# Interface substitutions in a minibinder against 7,8-dihydroneopterin aldolase

The target was 7,8-dihydroneopterin aldolase from Bacteroidota.

Target sequence: MNGRIALEGLEFHAYHGVYPHERESGNFFEIDIAVETDFTQGAAHDDLRGTVNYETLFKIVKDEMEKPSKLLETVAEKIVSDVLEMLPPVAIVELKISKLNPPIGGKCKKATILLTRRR

Starting minibinder sequence: GDKVEKLPNGNYLVTFKVNGEEYRVPLQISAEEGKPIRVKFPVENIVYSIDLEDTSLTVEQVIKHGIKAAKETIKEVLAQ

Predicted starting complex, target first:
């Protein structure tokens, strides 16, 4: 039986984007990330070793946000790939990454990529 | 003095000095009816924020508060 562990509303300033001004001055980003894993043993024994540590999940996301890419899709792919590679107990990763106030020529609160990856 | 540039995404890039070092810091200002004005800014890519209860502030006044908060936060991070 799998449970779900999520970090919601993560906020970063980062330099992802296709425009030079985005790479020079950056944008604000919001990230929700969730993983599905069997944490019954961690819960039963009150032991981090039997679950996925959401501090580790945060570190994976943070490290990728520090590496600029042109496409938000590329960032999303890298994050979900890292999670699956670095956290073997994770069966499914769900990622929502949004660029706030994107420079699209009109008023828009967010440009969002949603990605779900199964092991 | 401090410099202010409006960015294409609507944020403001502010330039100021802390302990002789120059910082270029983007400010994101959010104002929604019935809510405080919120200013967000990064220090070492981590986002910090302040809320300003006075919703009658001009954009120039809000930016000044943001600069002050960013300077204070940078000093605290440097003291770590």
């Amino acid at each position: 039986m799998n449970g779900r562990i999520a970090l919601e509303g993560l906020e970063f300033h980062a330099y992802h984007g296709v425009y030079p001004h985005e790479r020079e001055s950056g944008n604000f980003f919001e990230i929700d990330i969730a993983v599905e894993t069997d944490f019954t043993q961690g819960a039963a024994h009150d032991d981090l070793r039997g679950t996925v540590n959401y501090e580790t999940l945060f570190k994976i996301v943070k490290d990728e946000m520090e590496k600029p890419s042109k496409l938000l899709e590329t960032v999303a792919e890298k994050i979900v790939s890292d999670v699956l590679e670095m956290l073997p107990p994770v069966a499914i990763v769900e990622l929502k990454i949004s660029k706030l106030n994107p420079p699209i020529g009109g008023k828009c609160k967010k440009a969002t990529i949603l990605l779900t990856r199964r092991r | 003095g401090d410099k202010v540039e409006k960015l294409p995404n609507g944020n403001y890039l502010v330039t100021f000095k802390v302990n002789g070092e120059e910082y270029r810091v983007p400010l994101q200002i959010s104002a929604e009816e019935g809510k405080p004005i919120r200013v967000k800014f990064p220090v070492e890519n981590i986002v910090y924020s302040i809320d300003l209860e006075d919703t009658s502030l001009t954009v120039e006044q809000v930016i000044k508060h943001g600069i002050k908060a960013a300077k204070e936060t940078i000093k605290e991070v440097l003291a770590q």

All structures and effects on binding were predicted computationally, and none was measured.

## The binder's strands and the surface around target Phe28

Once L7N was made, the predicted interaction with the target remained about as in the starting design, which served as the first baseline. Leu7, on the binder's first strand, had rested against target Ser25, whereas asparagine only grazed it. This contact appeared to contribute little, and leucine was retained.

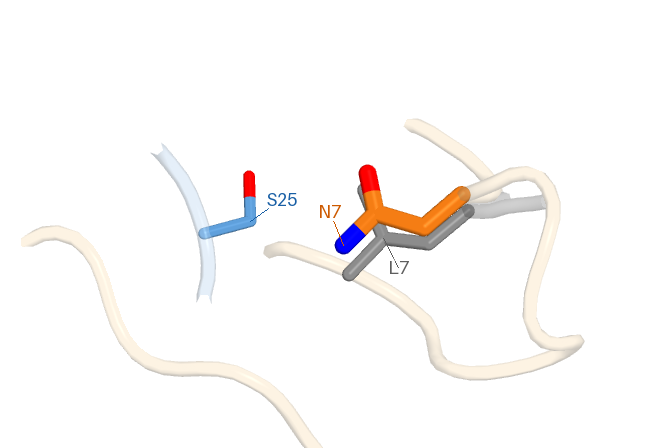
L7N beside target Ser25, with the old side chain in gray, the new one in orange and the target in blue. The close-ups each come from a single predicted structure, whose polar contacts are dashed; only those that persist from model to model count as bonds in the text.

Carrying K40R, the binder was essentially unchanged in predicted binding. On the fourth strand, arginine preserved the salt bridge from Lys40 to target Glu11 and added packing against target Phe28, while binder Glu32 paired with target Lys109. Either positive side chain seemed adequate, and the baseline kept lysine.

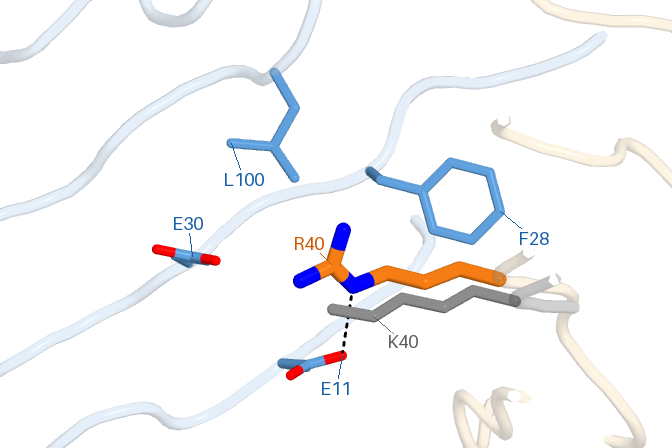
K40R with target Glu11, Phe28, Glu30 and Leu100.

The P42M mutant was predicted to bind far more loosely. Pro42, also on the fourth strand, had lain against target His13 and Phe28, but the mutant could not be placed reliably. Methionine may have been too long for the space beside these rings.

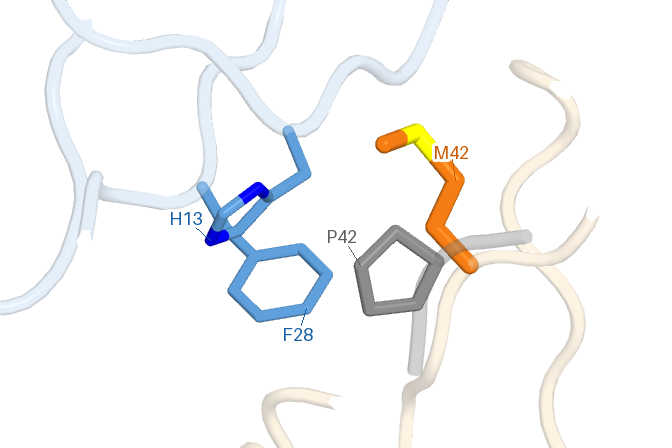
P42M with target His13 and Phe28.

With P42N and V47R, the binder was expected to bind much less tightly. Besides replacing Pro42, this mutant removed Val47 of the fifth strand, which had packed against target Glu11, Phe12 and Phe28. No dependable model of the complex emerged. Larger, polar side chains plausibly suited this aromatic patch poorly, although their separate effects were unknown.

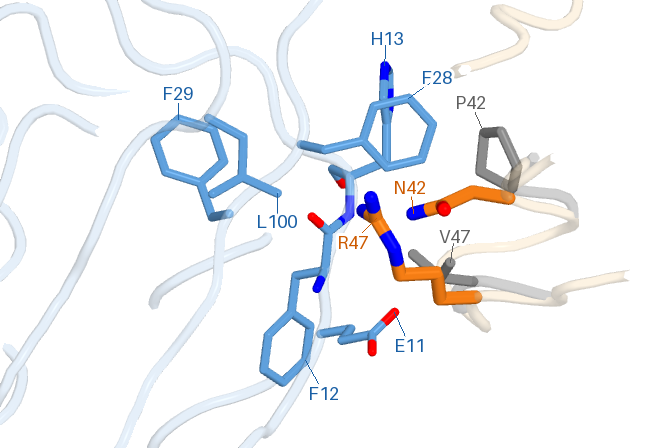
P42N and V47R laid onto the baseline pose, near target Glu11, Phe12, His13 and Phe28.

Once Q28M was made, the modelled interaction was strengthened. Binder Gln28, on the third strand, had contacted target Phe28, and methionine reached target Leu100 as well. Its flexible, nonpolar side chain probably matched this hydrophobic pair better than an amide did. Binder Asn11 gained a hydrogen bond to target Asn101, although both it and binder Pro26 lost their packing against target Phe28. This mutant became the baseline.

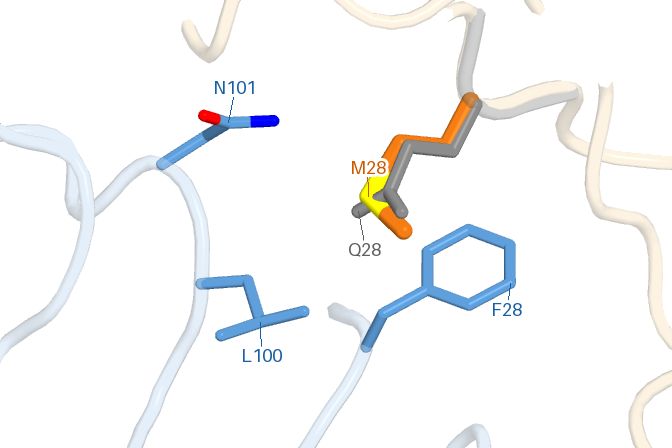
Q28M with target Phe28, Leu100 and Asn101.

## The binder's loops and adjoining strands

Carrying N9S, the binder was impaired in predicted binding relative to the new baseline. Its loop residue Asn9 had formed a hydrogen bond with target Asn27 and leaned against target Asn101. Serine merely brushed Asn101 and was presumably too short to maintain the bond.

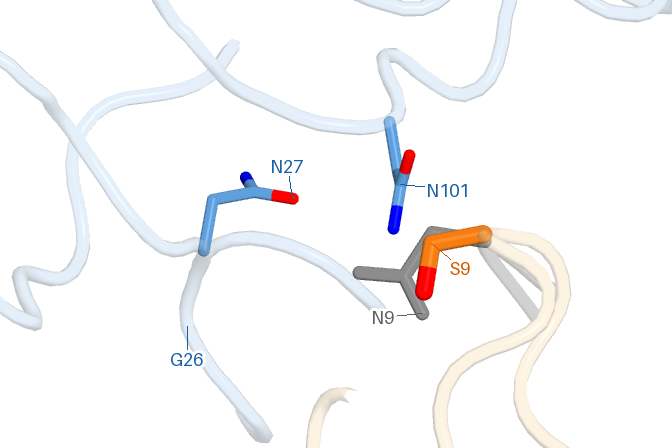
N9S with target Gly26, Asn27 and Asn101.

When P42M and V47I were introduced together, the binder was predicted to hold the target more loosely. Ile47 retained valine's partners, but Met42 touched only target His13, losing target Phe28, which binder Pro26 now contacted again. This agreed with a poor fit for methionine at position 42, though the effect of isoleucine was not isolated.

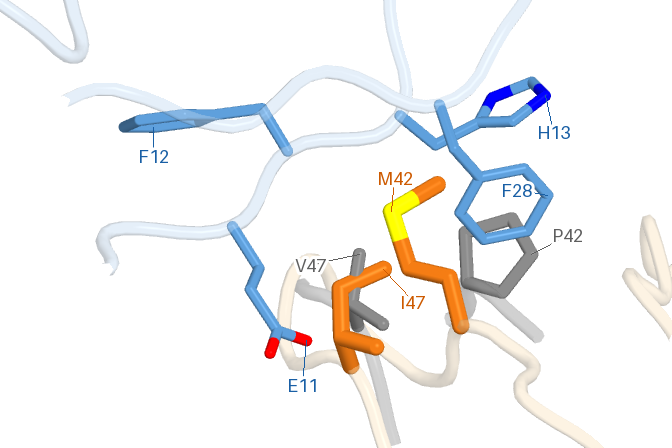
P42M and V47I with target Glu11, Phe12, His13 and Phe28.

With F16L and N45H, the binder was expected to bind more tightly. Its loop residue Asn45 had only skimmed target Phe12, His13 and Tyr15. His45 formed a backbone-to-backbone hydrogen bond with target His13, bonded to that backbone through its side chain as well, and packed against target Tyr15 and Glu66. Binder Val47 also reached His13, while binder Asn11 lost its bond to target Asn101.

Binder position 16, on the second strand, had no stable target contact as either residue. Histidine therefore offered the more visible explanation, but an indirect contribution from leucine remained possible. Both substitutions entered the baseline.

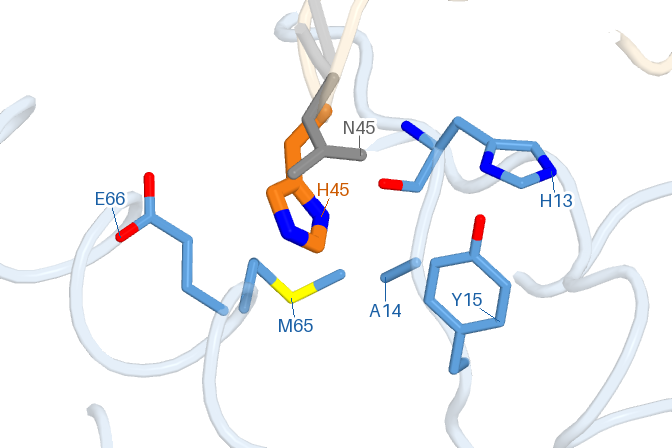
N45H with target His13, Ala14, Tyr15, Met65 and Glu66.

## The sheet facing target Glu11, Phe28 and Leu100

Once F41N was made, the computed interaction stayed close to that of the baseline. Both phenylalanine and asparagine made only glancing contact with target Phe28, suggesting a minor interface role for this fourth-strand position. The substitution was not carried forward.

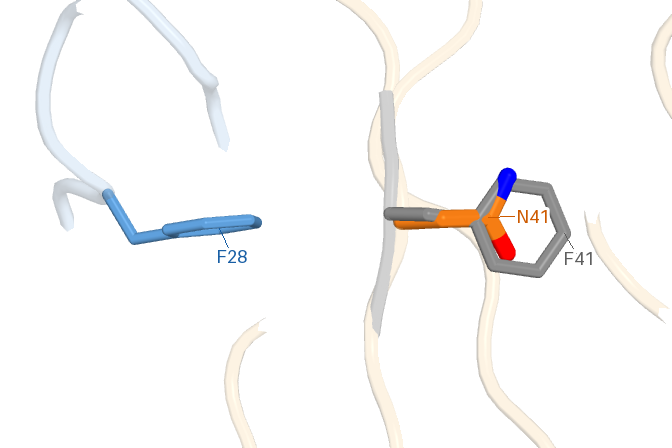
F41N beside target Phe28.

Carrying V47A, the binder was severely impaired in predicted binding. Alanine still contacted target Glu11, Phe12 and Phe28, and even formed a backbone hydrogen bond with Glu11, but it no longer reached target His13. The size of the loss suggested that valine's branched side chain filled space that a lone methyl group left empty.

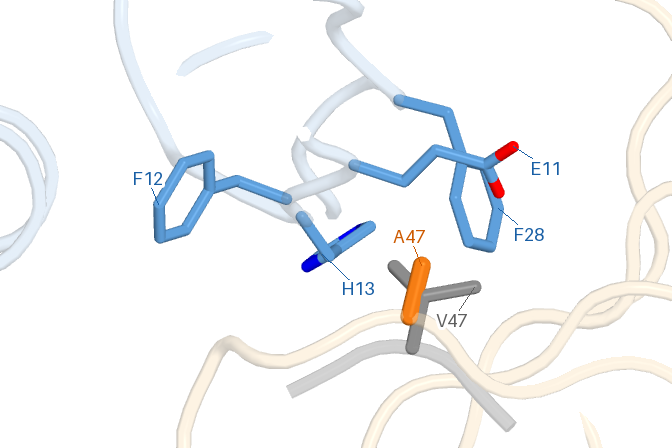
V47A with target Glu11, Phe12, His13 and Phe28.

The K40P mutant was modelled as binding more loosely. Proline touched target Phe28 but gave up the salt bridge to target Glu11, which paired with binder Arg38 instead. That replacement may have been insufficient, or proline, which lacks a backbone amide hydrogen, may have disturbed the strand.

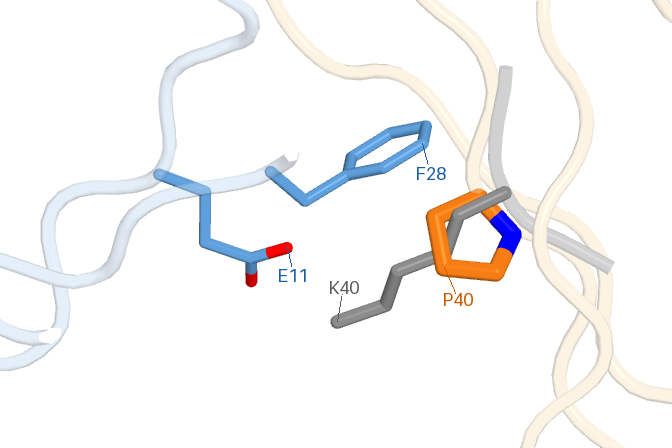
K40P with target Glu11 and Phe28.

With M28W, the binder was expected to bind less tightly. Tryptophan kept the contact with target Phe28 and formed a hydrogen bond to target Asn101, but lost target Leu100. New contacts from binder Asn9 and Asn11 did not compensate. Since glutamine had also missed Leu100, reaching this residue was a plausible source of methionine's advantage.

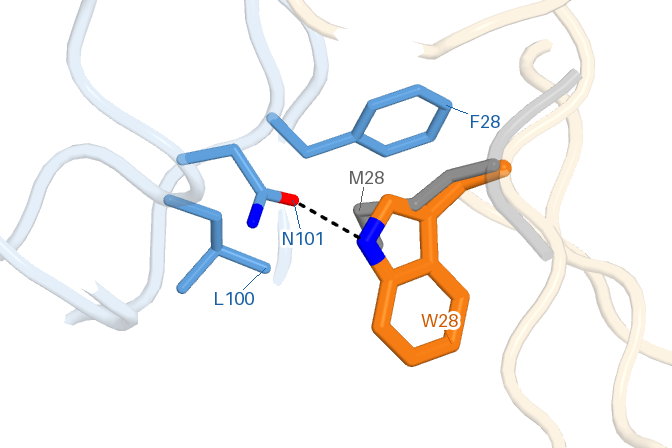
M28W with target Phe28, Leu100 and Asn101.

## The edge beside target Ser25

Once L7Y and N9S were made, the predicted interaction was greatly undermined. Tyrosine lay against target Ser25 as leucine had, while serine again forfeited the hydrogen bond to target Asn27. The penalty exceeded that of N9S alone, although the baseline had changed in between, so the difference could not be assigned securely to tyrosine.

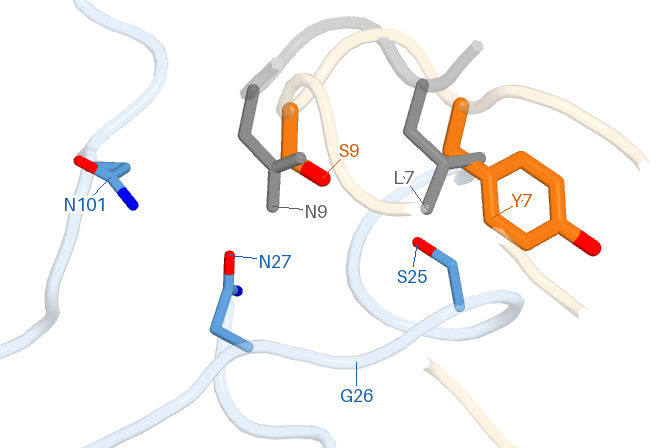
L7Y and N9S with target Ser25, Gly26, Asn27 and Asn101.

Carrying L7Y and V43I, the binder showed weaker predicted binding than the baseline. Tyrosine kept target Ser25, added packing against target His21 and Glu24, and formed a hydrogen bond with Glu24. Binder position 43 had no lasting target contact before or after, but binder Val47 lost its contact with target His13. With contacts mostly gained, the decline had no clear explanation.

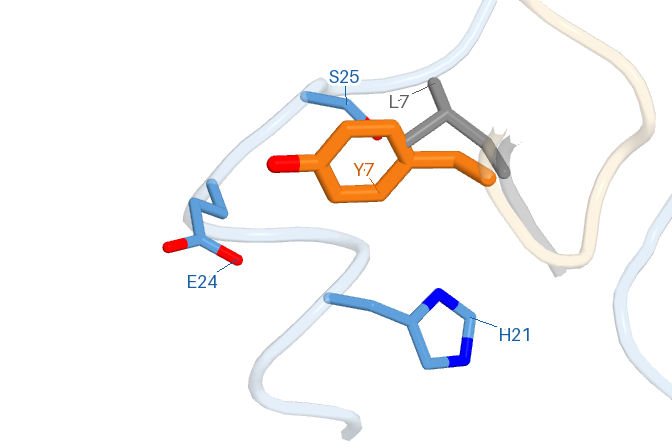
L7Y with target His21, Glu24 and Ser25.

## The surroundings of target His13

Once P42A was introduced, the binder was predicted to bind the target more tightly. Alanine sat against target His13 and Phe28 just as proline had, and binder Asn11 regained its hydrogen bond to target Asn101. Alanine may have preserved a compact fit while freeing the strand from the constraint of proline's ring. This mutant became the baseline.

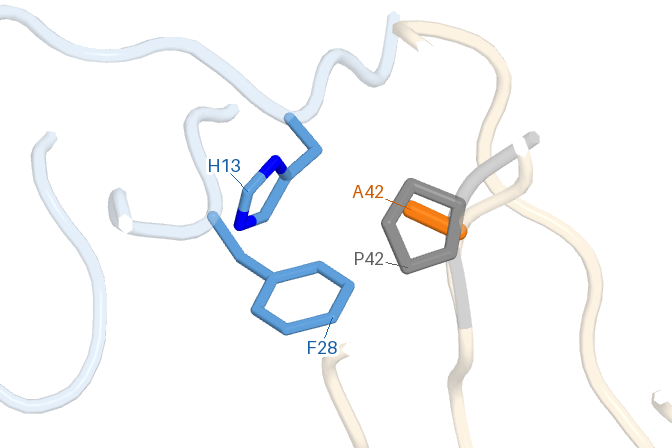
P42A with target His13 and Phe28.

With E44N and H45N, the binder was expected to bind about as tightly, and the baseline was kept. Position 44 lost a marginal contact with target His13. Asn45 formed a hydrogen bond to His13, but lacked histidine's bonds to its backbone and the packing against target Tyr15 and Glu66. Histidine was thus apparently dispensable in this setting, which cautioned against crediting it alone for the earlier gain.

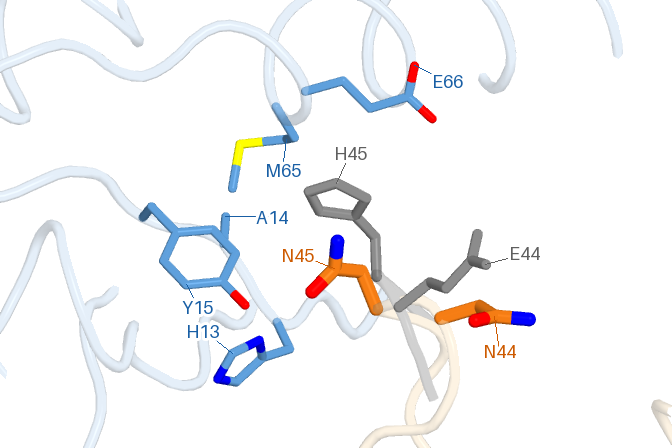
E44N and H45N with target His13, Ala14, Tyr15, Met65 and Glu66.

## The interface as a whole

The best design combined F16L, Q28M, P42A and N45H. Its interface was modelled with confidence, and it was predicted to bind far better than the starting design.

Final minibinder sequence: GDKVEKLPNGNYLVTLKVNGEEYRVPLMISAEEGKPIRVKFAVEHIVYSIDLEDTSLTVEQVIKHGIKAAKETIKEVLAQ

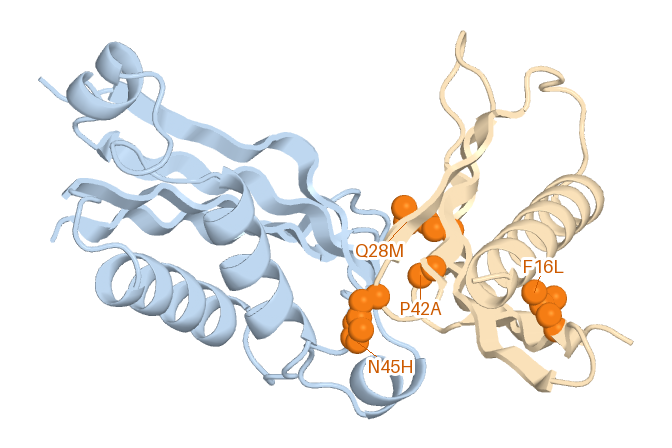
The final complex, with the target in pale blue, the binder in pale orange and the substituted side chains as orange spheres.

The predictions favored a binder sheet that fitted closely over target His13 and Phe28 with modestly sized nonpolar side chains. These were alanine at binder position 42, valine at 47 and, at 28, a methionine able to reach target Leu100. Around this core, they favored binder Asn9 bonded to target Asn27, and lysine or arginine at binder position 40 opposite target Glu11. Binder His45 was favored together with Leu16, although asparagine served comparably alongside Asn44.

The substitutions to avoid, according to the predictions, were methionine at binder position 42, alanine at 47, tryptophan at 28, proline at 40 and serine at 9. Tyrosine at 7 and the pairing of Asn42 with Arg47 were also disfavored, though only double mutants supported this. Overall, the modelled target rewarded a close fit at its aromatic patch more consistently than added contacts at the edge.